The target was the HicB-like antitoxin domain-containing protein of a toxin-antitoxin system from Acinetobacter.

Target sequence: MLKMNLIYPVIKRKEHGTLSFHSKDFNLHVEAESVPEGIRKIKDQMVLKITEIAKSGNPLPDPDLELDEPGVIFIEIDSSLAKYRVERVNMTIPVNQLKWMDDRSLNKSNYVSELIWEDMKRQTQIK

Starting minibinder sequence: SPSSRRRRQQQLQQLIVQFLRNYKRRRRANGDDDDEDAQDPTVYYLPRPERRRFRQMVRRFLRA

In silico complex, binder last:
Amino acid sequence: MLKMNLIYPVIKRKEHGTLSFHSKDFNLHVEAESVPEGIRKIKDQMVLKITEIAKSGNPLPDPDLELDEPGVIFIEIDSSLAKYRVERVNMTIPVNQLKWMDDRSLNKSNYVSELIWEDMKRQTQIK
Amino acid sequence: SPSSRRRRQQQLQQLIVQFLRNYKRRRRANGDDDDEDAQDPTVYYLPRPERRRFRQMVRRFLRA
């Protein structure tokens, strides 16, 4: 199966020595001191947003491919990152952690998945 | 139909990726690798003439 990459426009602007990157399709805005930093920040936020939309079962926004503003760039995002599908994996977890979850009547798969998701969001926003 | 719309969207995405990658290949062959978009293979900057060609391509596909 061939994988299709996602393409979205981003508006790069420089005002008062500060670079900003804006994604109209996702309503995202970041500021940075350099182009590489700004690209990393906006891509991380786009990936996070795409994952969130896919997790909710909603369609991704269509890119505004006719956007014609100064500073428009296009960013390619791996479409596999936009897939929110669950897969079974085998894991080895310490017995005391398994018991801890059982004692609290936690669904292990849901609990671990939510912890990873929250960590993904925190790490993206921290940077 | 919904499946036909998804197939057309996939065809459009493939066309766009091919256009953008082909443009970057031509810039590299012409020695224009030093600008900021050349540092990240997933980032594409299109100067106004190429941006116009890109938009014409997209409009032609959407009308078909």

All structures and binding effects described here were inferred by computation, not observed in experiments.

The first variant combined Q10R and R25A in the binder's first helix and was predicted to leave binding essentially unchanged. Arg10 rested against target Met4 as the glutamine had, while position 25 made no lasting contact with the target as either arginine or alanine. The starting design remained the baseline, the best design so far, on which the next variant was built and against which it was judged.

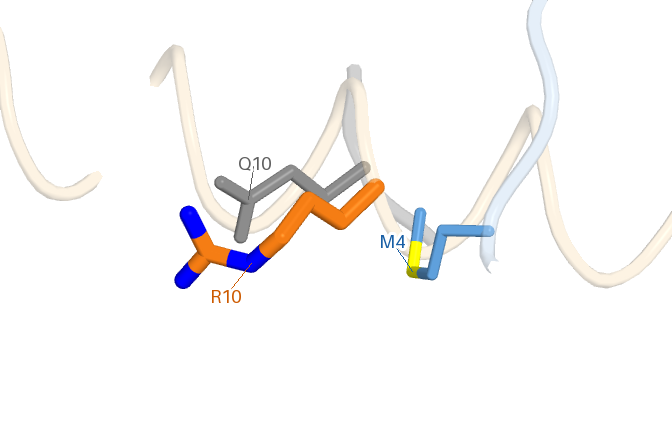
Q10R beside target Met4, with the old side chain in gray, the new one in orange and the target residue in blue. Throughout, dashed lines are the polar contacts of just the one model drawn; a bond that most other predictions lack is treated as absent in the text.

Y45V, in the loop between the binder's two helices, was predicted to improve binding. Valine kept the tyrosine's contact with target Ile73, and binder Gln13 gained a hydrogen bond to the backbone of target Ile7. Because neighboring binder residues paired backbone to backbone with a target strand, a β-branched residue that favors extended conformations may have suited this segment. Y45V entered the baseline.

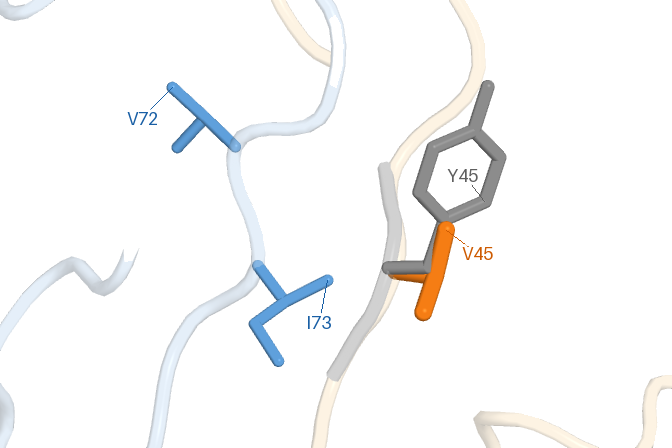
Y45V with target Val72 and Ile73.

Predicted affinity increased with Q9R and R27A, both in the first helix. Gln9 had only grazed target Asp62 and Pro63, whereas Arg9 lay against Asp62 and formed a salt bridge with it. Position 27 had no stable partner before or after. Elsewhere, binder Asp37 gained contact with target Val35, and binder Asp40 lost its salt bridge to target Lys43. The new charge pair was a plausible source of the gain, although neither mutation was tested alone. Both were carried forward.

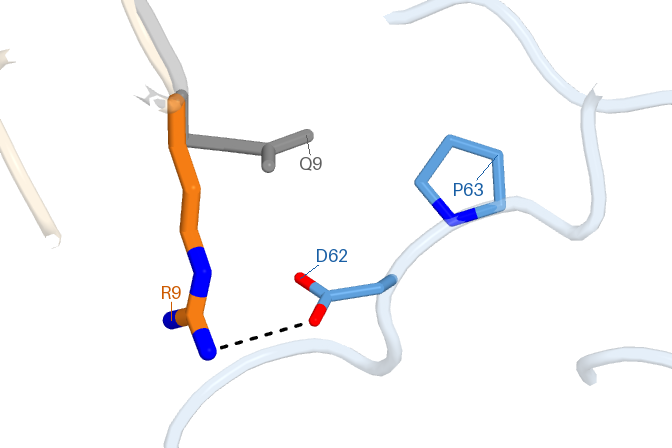
Q9R with target Asp62 and Pro63.

The loop mutations D37G and Y44R were computed to be strongly unfavorable. In the baseline, Asp37 had touched target Val35 and formed a salt bridge with target Lys12. Tyr44 had lain against target Phe74 and Glu76, pairing with the backbone of the former and hydrogen bonding to the latter. The variant could not be placed reliably on the target, so its contacts were unknown. Losing the aromatic ring may have disrupted packing along the strand, and glycine may have loosened the loop, but these effects could not be separated. The pair was discarded.

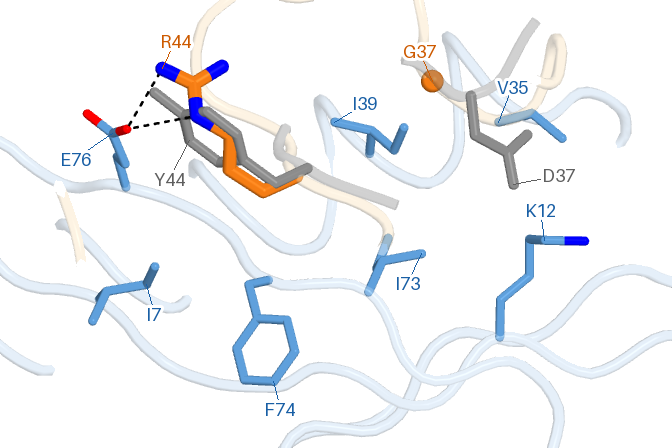
Y44R and D37G with target Ile7, Lys12, Val35, Ile39, Ile73, Phe74 and Glu76.

Pairing R21H in the first helix with F54V in the second was predicted to be harmless but no improvement. Histidine replaced the arginine's salt bridge to target Glu76 with a hydrogen bond. Phe54 had covered target Leu65 and Phe74, while the smaller valine scarcely reached Leu65. New contacts, including a salt bridge from binder Arg51 to target Asp68, may have offset the losses. The baseline was retained.

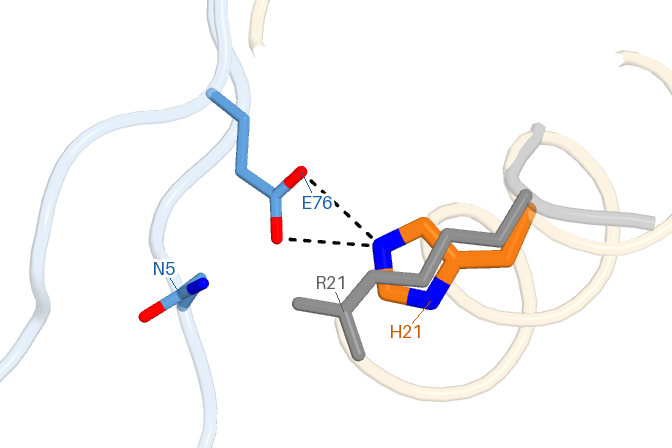
R21H with target Asn5 and Glu76.

With Q14K in the first helix and D37I in the loop, predicted affinity stayed about level. Position 14 exchanged a marginal contact with target Leu2 for one with target Met4. Ile37 gave up the salt bridge to target Lys12 and settled against target Val35, Ile39 and Ile73, suggesting that nonpolar packing could stand in for the charge pair. Neither mutation was kept.

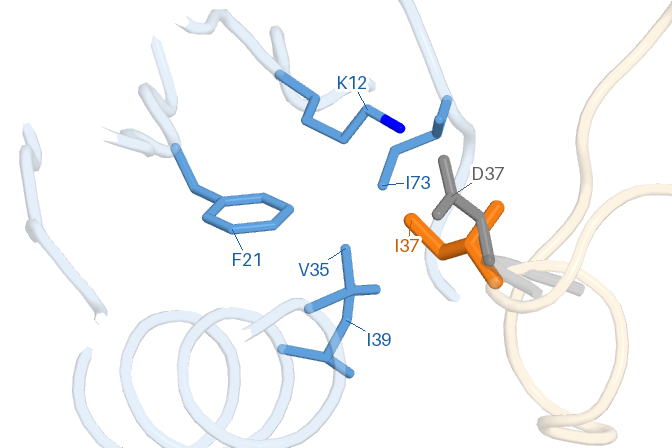
D37I with target Lys12, Phe21, Val35, Ile39 and Ile73.

The loop mutation L46E was predicted to impair binding. Leucine had made light contact with target Phe74, whereas glutamate brought a negative charge close to target Asp68, making repulsion a likely cause. The first helix was also affected: despite some gains elsewhere, binder Leu12 lost contact with target Leu65, and binder Ile16 and Leu20 with target Ile7. The baseline kept Leu46.

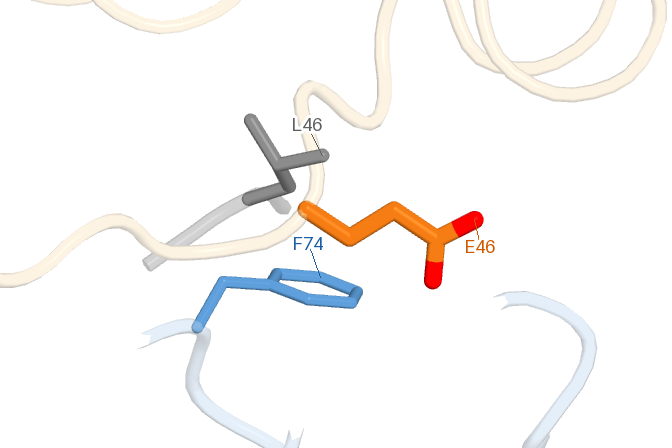
L46E with target Phe74.

D37A in the loop and F54L in the second helix were together computed to be favorable. Ala37 lost the salt bridge to target Lys12 and only skimmed the nearby surface, and Leu54 retained target Phe74 but not Leu65. Binder Glu36, Asp40 and Tyr44 gained packing against target Val35, Ile39 and Ile7, respectively, while binder Arg51 lost hydrogen bonds to the target backbone. Smaller side chains may have let the loop settle closer, but the contacts gave no clear explanation. Both mutations joined the baseline.

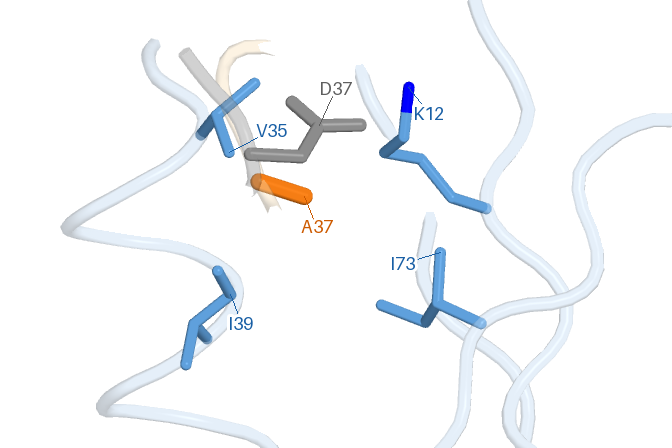
D37A with target Lys12, Val35, Ile39 and Ile73.

On its own, Q10R had no appreciable effect on predicted affinity. Arginine made fuller contact with target Met4, which Gln10 only brushed in this baseline, but a methionine offers no partner for a positive charge. The mutation was not adopted.

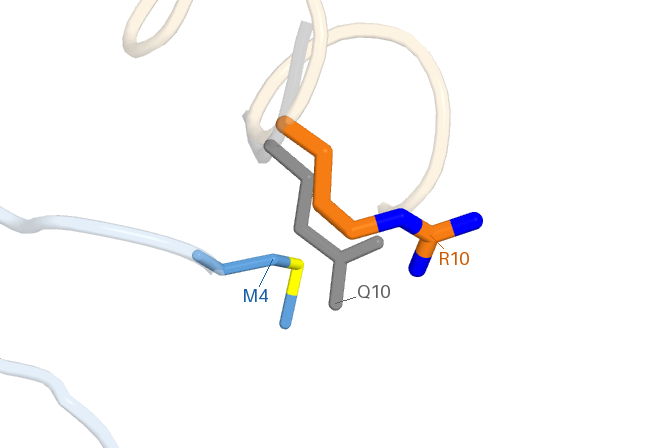
Q10R with target Met4.

A variant carrying Q18R in the first helix and T42G in the loop was computed to be neutral. Neither residue at position 18 engaged the target consistently. Gly42 lost the threonine's hydrogen bond to target Lys43 and its packing against target Glu76, yet preserved the backbone pairing with Glu76. Binder Asp40 meanwhile left target Ile39 for a salt bridge with target Lys43. The baseline did not change.

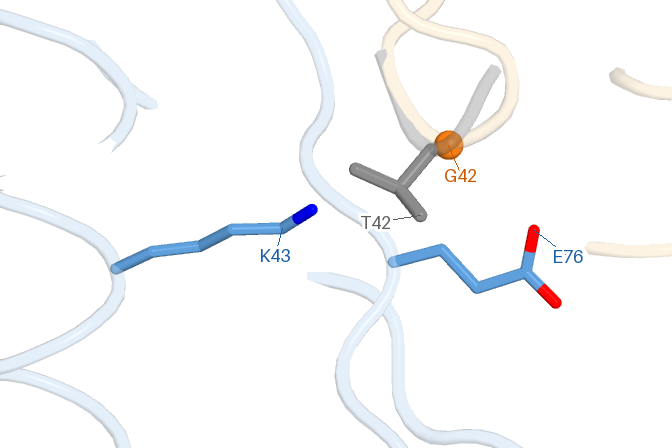
T42G with target Lys43 and Glu76.

P49A, near the start of the second helix, was predicted to be neither helpful nor harmful. This was consistent with the absence of any persistent target contact for either proline or alanine, and Pro49 stayed in the baseline.

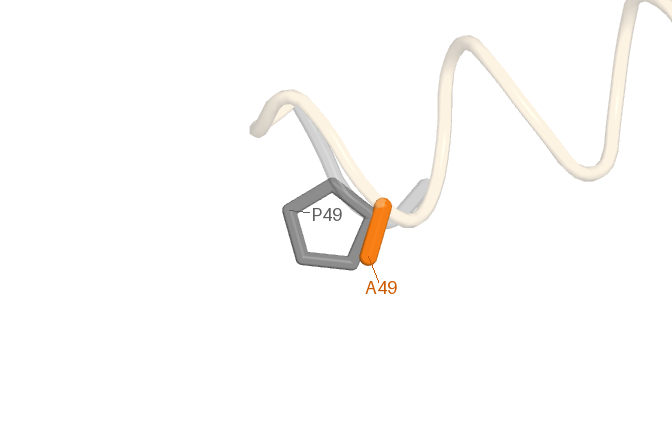
P49A, with no target residue near enough to be drawn.

Predicted binding was much the same after P2L and Q10R were introduced together in the first helix. Position 2 remained without a regular partner, and Arg10 again leaned on target Met4. A salt bridge between binder Arg55 and target Asp68 disappeared at no evident net cost. Both mutations were set aside.

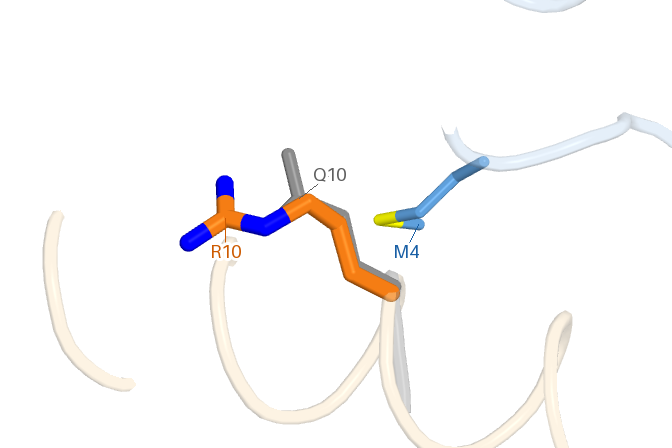
Q10R shown with target Met4.

T42G alone was predicted to be harmless, though it brought no gain. Glycine again kept only the backbone hydrogen bond with target Glu76, and binder Ala37 gained contact with target Ile73. This time binder Asp40 formed no replacement salt bridge to target Lys43, which suggested that the threonine side chain had contributed little. The baseline kept Thr42.

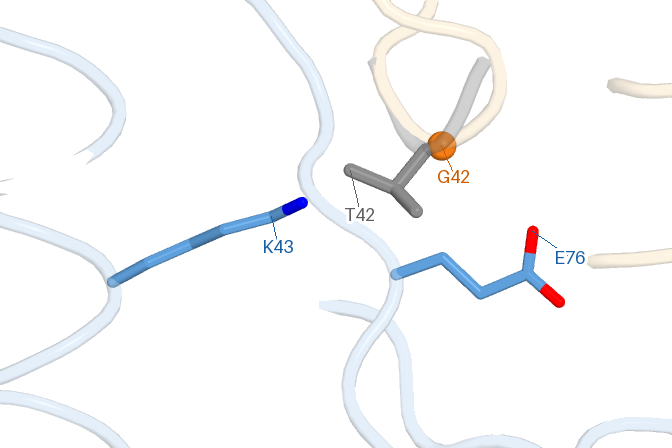
T42G shown with target Lys43 and Glu76.

L12M and V17L, both in the first helix, were predicted to be helpful. Leu12 had lacked a stable contact in the baseline, whereas Met12 reached target Asp62. Leu17 kept the valine's contact with target Ile7 and extended to target Asn5 and Glu76. Binder Arg51 gained hydrogen bonds to the backbone of target Leu67 and Glu69, while it and binder Arg55 lost salt bridges to target Asp68. Longer side chains may have filled the interface better, and leucine suits a helix better than valine, but the individual contributions were unresolved. This variant became the baseline.

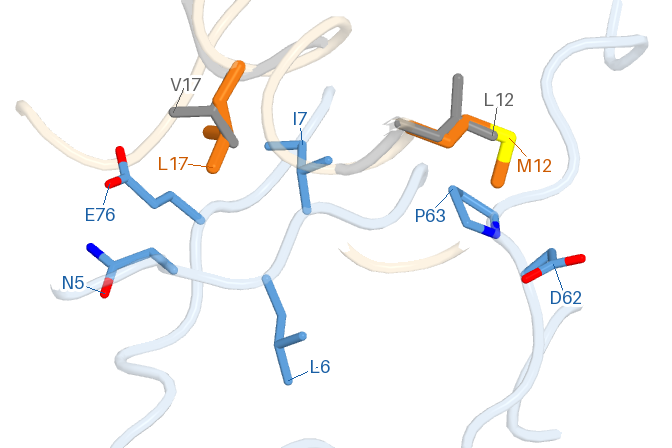
V17L and L12M with target Asn5, Leu6, Ile7, Asp62, Pro63 and Glu76.

Combining Q10R with the loop mutation D40I left predicted affinity about where it was. Arg10 met target Met4 and Ile40 met target Ile39, just as the previous residues had, so a more hydrophobic partner for Ile39 offered no apparent advantage in this pairing. The variant was not taken forward.

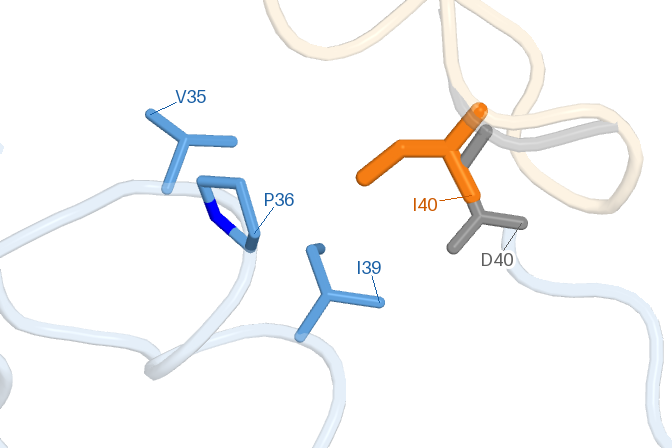
D40I with target Val35, Pro36 and Ile39.

Applied singly to the same baseline, Q10R was computed to make little difference. Gln10 already lay against target Met4, and arginine merely reproduced that contact, so glutamine was retained.

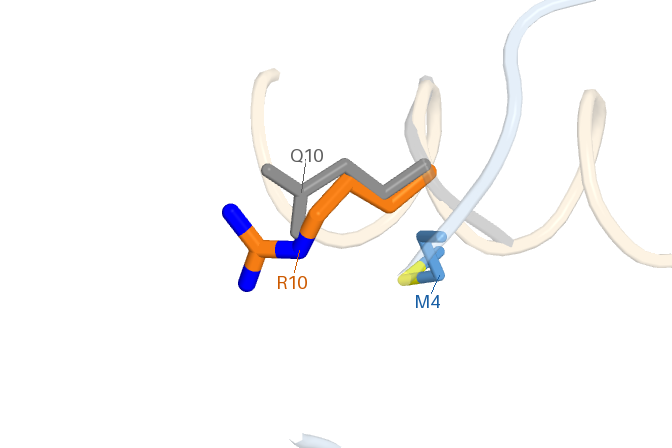
Q10R next to target Met4.

The best design overall carried Q9R, L12M, V17L, R27A, D37A, Y45V and F54L. It was predicted to bind far better than the starting design, and its interface was modelled with confidence.

Final sequence: SPSSRRRRRQQMQQLILQFLRNYKRRARANGDDDDEAAQDPTVYVLPRPERRRLRQMVRRFLRA

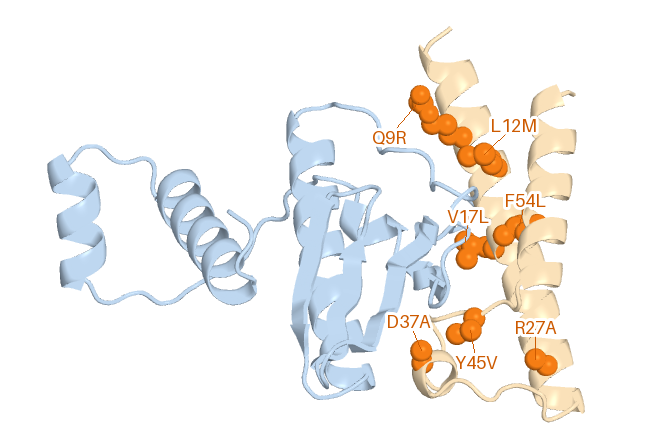
The final complex, with the target in pale blue, the binder in pale orange and the side chains that differ from the start as orange spheres.

Taken together, the predictions favored a binder whose loop paired with the target strand running from Val72 to Glu76. Binder positions 42 and 44 supplied the backbone hydrogen bonds, with the side chain dispensable at 42 and tyrosine making extensive contacts at 44. Valines at binder positions 43 and 45 covered target Ile73, and valine was preferred to tyrosine at 45. Around this segment, the favored design placed aliphatic side chains at binder positions 16, 17, 20, 46, 54 and 58 against target Ile7, Leu65 and Phe74. Binder arginines 9, 21, 48 and 59 met the acidic target residues Asp62, Glu76, Asp68 and Glu66, respectively. Support for binder Arg9, Met12, Leu17, Ala37 and Leu54 came only from paired mutations.

The predictions disfavored a negative charge at binder position 46, near target Asp68, and most strongly the combination of glycine at 37 with arginine at 44. They gave no reason to put arginine opposite target Met4, or to alter binder positions 2, 18, 25 and 49, which had no lasting contact with the target.